User: The target is an ArsR family transcriptional regulator from Lysinibacillus.

Target sequence: MTQLAVKNDVFQAIADPTRRHVLQLLASSDKPISLISENFSISRTAVVKHLKILEQAELVSAQKKGREKIYTLHAEKLKEIEDWLQYFDLFWDNKLAKLQSIFEE

Starting binder: SLKDRRIAKILIELAESVEVLARLFRIFRDPGLGGISDRIISIILRRAKKHFKTVEAIYKKYYDQSTPYNRRLFEEVLSKLKSLIEEIEQ

Model: All structures and binding outcomes here are computed predictions, not measurements.

User: What happens with binder edits Ile10 to Trp and Phe28 to Val?

Model: Predicted binding is about the same. Trp10 trades the target's Leu99 for Ile102, while the smaller Val28 leaves target Ile81 and only grazes Ile14. The starting binder remains the current lead.

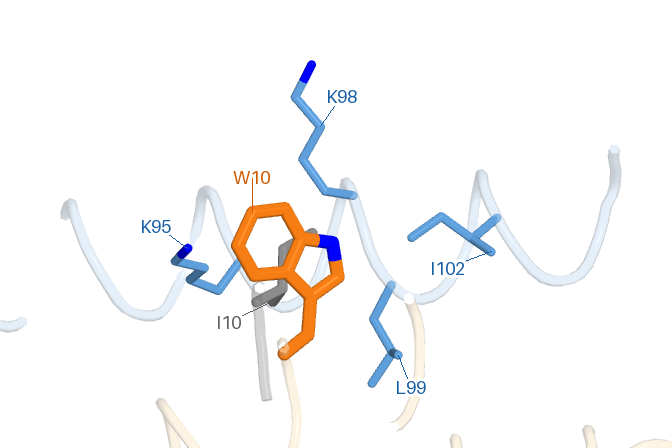
Ile10 to Trp, with the old side chain gray, the new one orange, and target Lys95, Lys98, Leu99 and Ile102 blue. The close-ups each come from a single predicted structure, whose polar contacts are dashed; the text counts only contacts that most of the models share.

User: What about Glu13 to Asp and Leu24 to Val?

Model: This is expected to be a comparable binder. Asp13 preserves the salt bridge to target Lys95. Val24 loses the target's Ile81 and Leu85 but still meets the rings of Phe11 and Trp84.

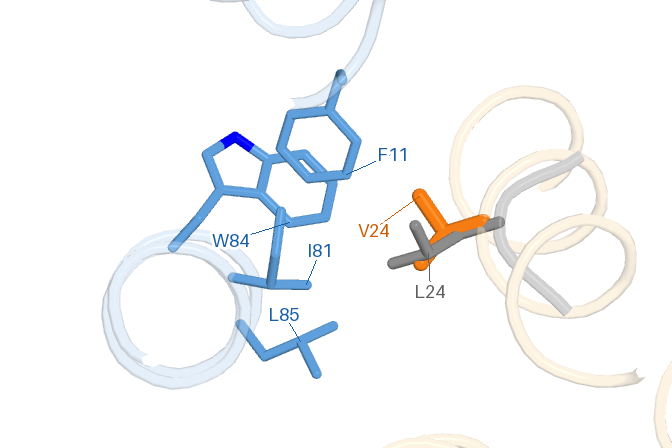
Leu24 to Val, beside target Phe11, Ile81, Trp84 and Leu85.

User: And Val20 to Ile with Ala57 to Glu?

Model: Little change in binding is predicted. Ile20 stays against target Trp84 and also reaches Leu4. Binder position 57 has no stable target contact with either side chain.

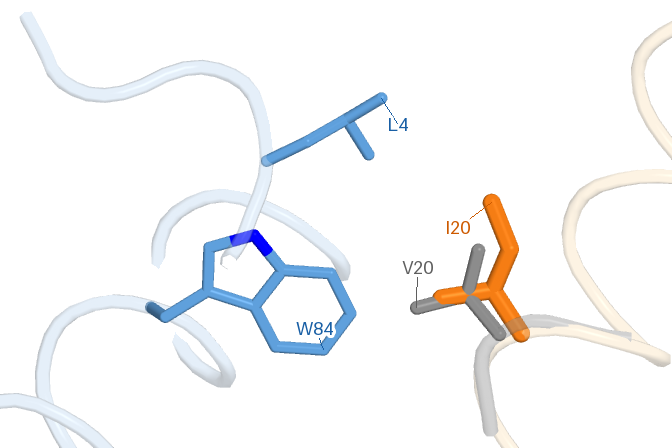
Val20 to Ile, near target Leu4 and Trp84.

User: The next step is Ile7 to Trp and Ser66 to Tyr.

Model: It is predicted to bind about as tightly. Trp7 covers the same target patch and hydrogen bonds to the Leu99 backbone, but binder Lys3 and Tyr62 lose hydrogen bonds, possibly offsetting that. Tyr66, in a binder loop, makes no lasting contact.

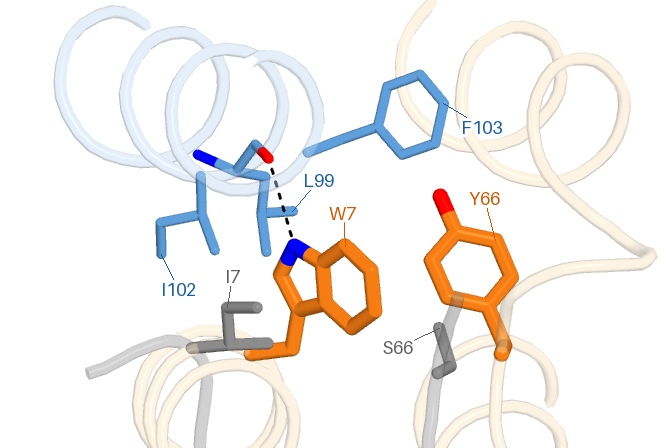
Ile7 to Trp and Ser66 to Tyr, with target Leu99, Ile102 and Phe103.

User: How do Phe28 to Ile and His51 to Arg fare?

Model: Expected binding stays level. Arg51 forms salt bridges with the target's acidic Asp89 and Asp93, but binder Lys50 loses its own bridge to Asp89. Ile28 only brushes target Ile14.

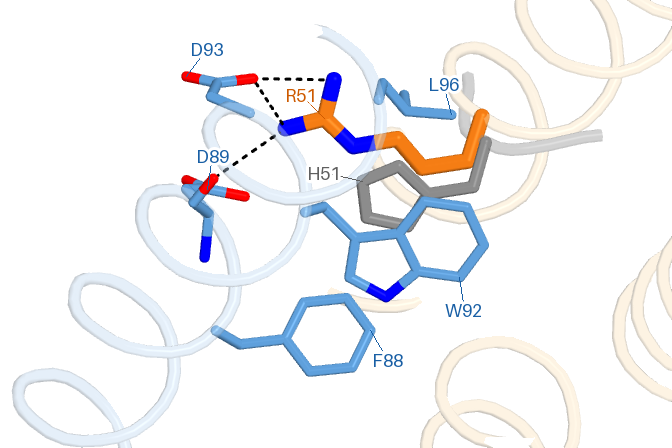
His51 to Arg, facing target Asp89, Trp92 and Asp93.

User: What about Ile7 to Val and Thr54 to Trp?

Model: The variant is expected to be neither a stronger nor a weaker binder. Val7 still reaches target Leu99, Ile102 and Phe103. Trp54 extends to target Asp93 and hydrogen bonds to Gln100, while binder Lys3 loses its hydrogen bond.

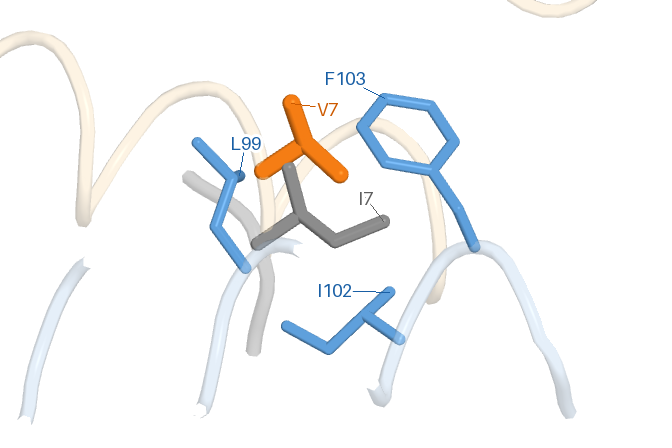
Ile7 to Val, beside target Leu99, Ile102 and Phe103.

User: And Ile36 to Trp with Arg39 to Thr?

Model: Predicted binding hardly moves. Trp36 spreads from target Leu78 onto Lys79 and Glu82, while Thr39 gives up the salt bridge to Glu82. The gain and loss may cancel.

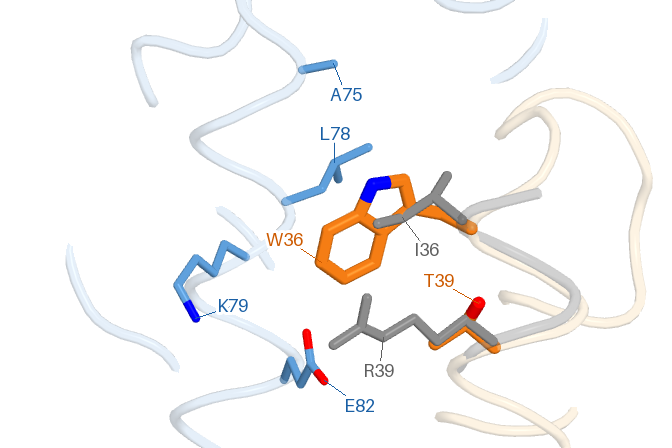
Ile36 to Trp and Arg39 to Thr, with target Leu78, Lys79 and Glu82.

User: What comes of Ser17 to Val and Ile43 to Met?

Model: This is expected to bind much like the current lead. Val17 exchanges a hydrogen bond to target Trp92 for nonpolar contact with Leu4, Phe91 and Trp92. Met43 lies against target Glu82 and Leu85, as isoleucine does, and binder Lys50 loses its salt bridges.

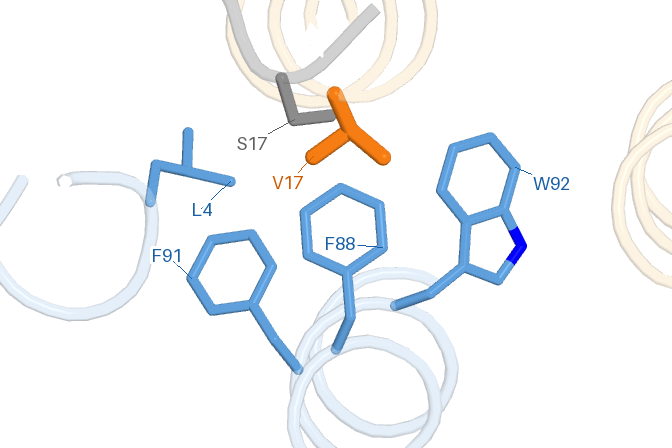
Ser17 to Val, among target Leu4, Phe88, Phe91 and Trp92.

User: How about Leu14 to Gly and Leu24 to Gly?

Model: The design is predicted to bind more weakly, so the edits are dropped. Leu14 rests on target Trp92 and Lys95, whereas Gly14 only skims Trp92. Gly24 loses the target's hydrophobic Phe11, Ile81, Trp84 and Leu85 altogether. Lost packing and glycine's tendency to loosen helices are likely causes, though neither edit is tested alone.

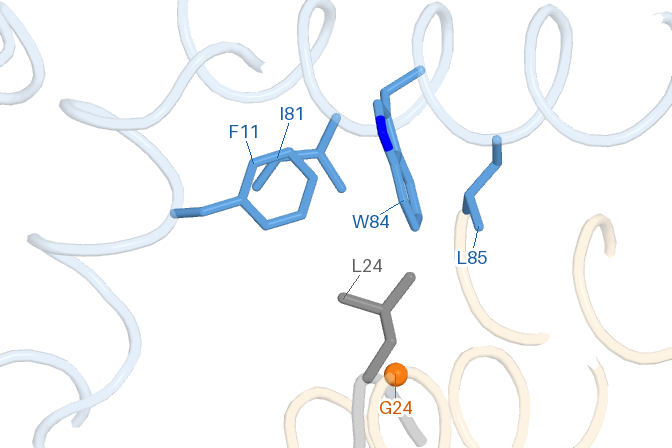
Leu24 to Gly, beside target Phe11, Ile81, Trp84 and Leu85.

User: And Phe28 to Leu with Tyr62 to Glu?

Model: Similar binding is predicted. Glu62 keeps target Phe103 but loses the hydrogen bond to Glu104, and Leu28 scarcely reaches target Ile14. Neither binder ring appears essential.

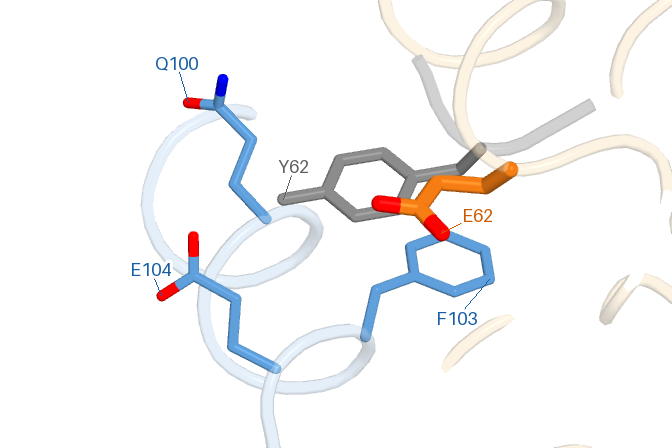
Tyr62 to Glu, near target Gln100, Phe103 and Glu104.

User: What about Ile10 to Leu and Ser17 to Asp?

Model: Expected affinity is essentially unchanged. Leu10 keeps the same neighbours. Asp17 replaces the hydrogen bond to target Trp92 with a salt bridge to Lys95.

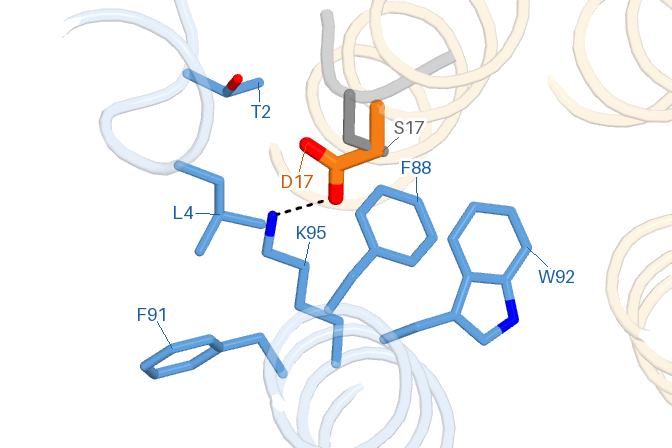
Ser17 to Asp, with target Phe88, Trp92 and Lys95.

User: The next step is Ile36 to His and Tyr62 to His.

Model: It is predicted to bind about equally well. His36 stays on target Leu78 and hydrogen bonds to the Ala75 backbone. His62 holds target Phe103 but lets go of Glu104.

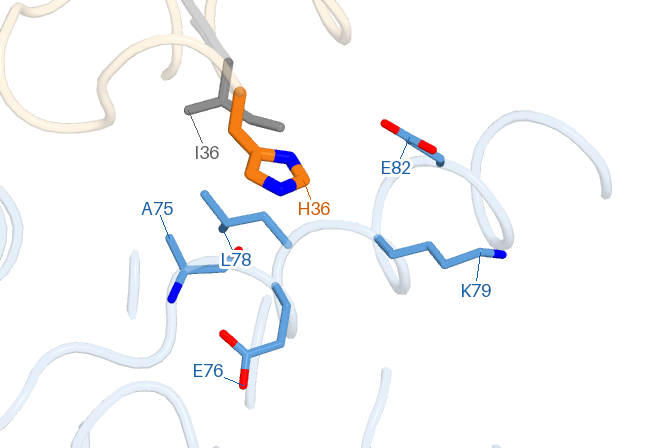
Ile36 to His, near target Ala75 and Leu78.

User: How do Phe28 to Ile and Phe52 to Tyr compare?

Model: No real shift in binding is expected. Ile28 loses target Ile81 and most of its contact with Ile14, while binder Asp30 settles against target Arg20, perhaps compensating. Binder position 52 has no consistent contact before or after.

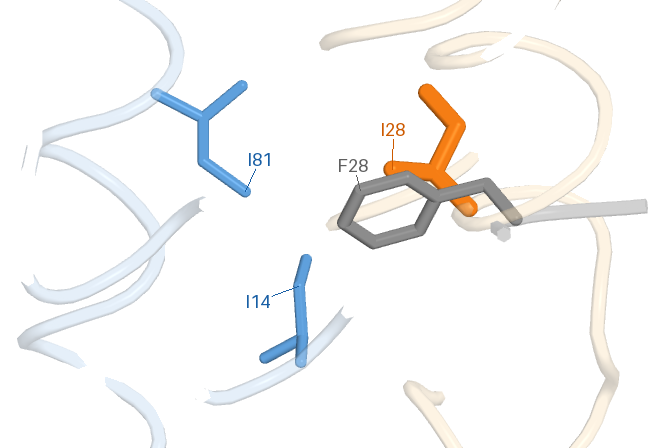
Phe28 to Ile, beside target Ile14 and Ile81.

User: And Ser17 to Asp with Ser83 to Glu?

Model: Predicted binding is again similar, so the starting binder is still the current lead. Asp17 pairs with target Lys95 while binder Glu13 loses that pairing, suggesting one bridge simply replaces another. Neither Ser83 nor Glu83 engages the target.

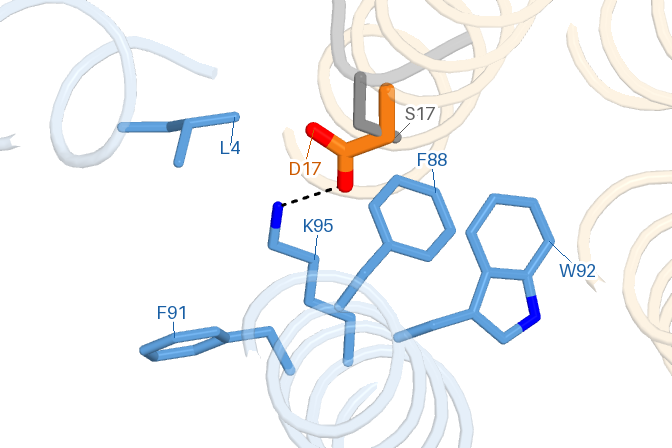
Ser17 to Asp, among target Phe88, Phe91, Trp92 and Lys95.

User: What about Lys3 to Glu and Arg47 to Ile?

Model: This is expected to be a stronger binder, and it becomes the current lead. Ile47 gives up arginine's salt bridge to target Asp89 but still touches that residue and adds Leu85 and Phe88. Glu3 loses target Phe103 and sits near the like-charged Glu105. Hydrophobic burial at binder position 47 is a plausible explanation, but the edits are not separated.

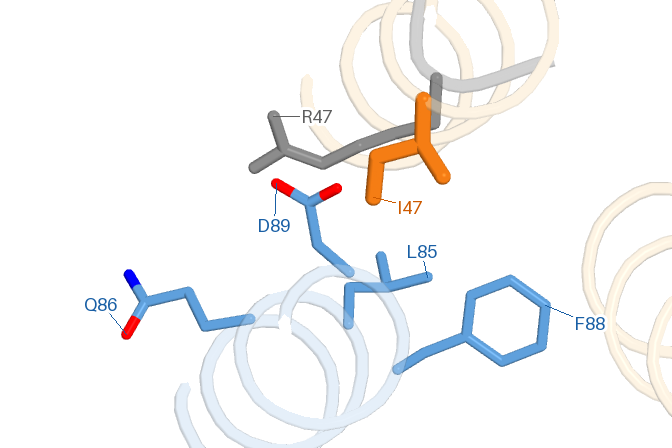
Arg47 to Ile, facing target Leu85, Gln86, Phe88 and Asp89.

User: On that design, what do Pro31 to Leu and Ile43 to Met do?

Model: The result is predicted to bind far more tightly, and both edits carry forward. Pro31 only grazes target Gln24, whereas Leu31 nestles against target Arg20 and Leu23. The backbones of binder Asp30 and Leu31 now hydrogen bond to Gln24, although binder Leu33 loses its contacts. Met43 keeps target Glu82 and Leu85. Removing proline may let the helix end fit the target better, but neither edit is tested alone.

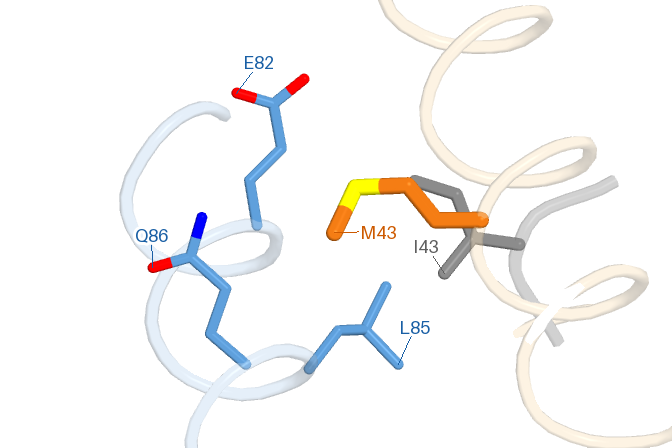
Ile43 to Met, beside target Glu82, Leu85 and Gln86.

User: And Ile40 to Gln with Lys61 to Asn?

Model: It is expected to be a weaker binder, so the current lead stays. Gln40 hydrogen bonds to the target's Leu78 backbone and touches Leu85, but leaves Ile81. Asn61 loses a faint contact with target Glu104. A polar amide may suit the hydrophobic surface around binder position 40 poorly, though either edit could contribute.

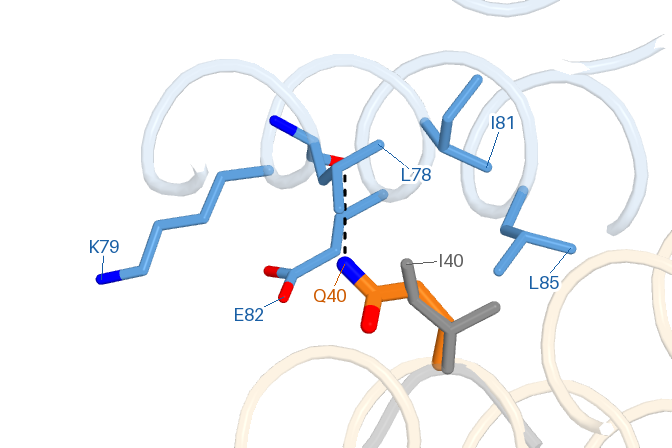
Ile40 to Gln, with target Leu78, Ile81, Glu82 and Leu85.

User: Which design is best overall?

Model: The one carrying Lys3 to Glu, Pro31 to Leu, Ile43 to Met and Arg47 to Ile, which is predicted to bind far more tightly than the start.

Its sequence: SLEDRRIAKILIELAESVEVLARLFRIFRDLGLGGISDRIISMILRIAKKHFKTVEAIYKKYYDQSTPYNRRLFEEVLSKLKSLIEEIEQ

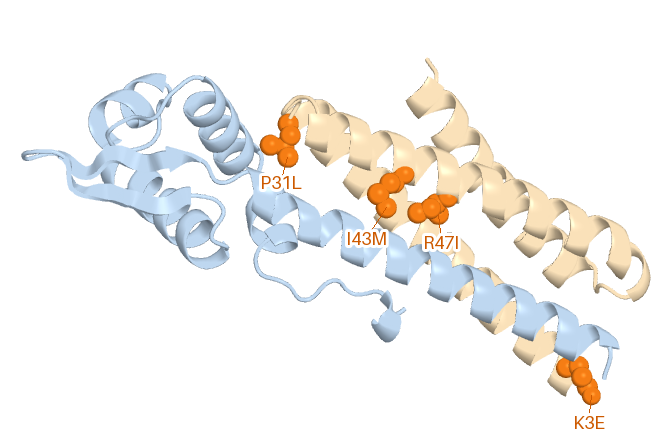
The final complex, with the target pale blue, the binder pale orange and the changed side chains as orange spheres.

User: What does this target want from a binder?

Model: The predictions favor a long hydrophobic face across two helices. Binder positions 7 and 10 accept varied nonpolar side chains around target Leu99 and Ile102. Binder Leu14 covers target Trp92, while Leu24 and Ile40 cover the patch around target Ile81. Also favored, each alongside its partner edit, are Leu31 against target Arg20 and Leu23, and Ile47 against target Leu85 and Phe88.

The best design keeps complementary charges too: binder Glu13, Asp30, Arg39 and Lys50 meet target Lys95, Arg20, Glu82 and Asp89, respectively. Variants adding salt bridges or tryptophans bring no clear predicted gain, and binder positions 17, 28, 36 and 62 tolerate several side chains. The predictions argue against glycine at binder positions 14 and 24 together, and against polar Gln40 paired with Asn61.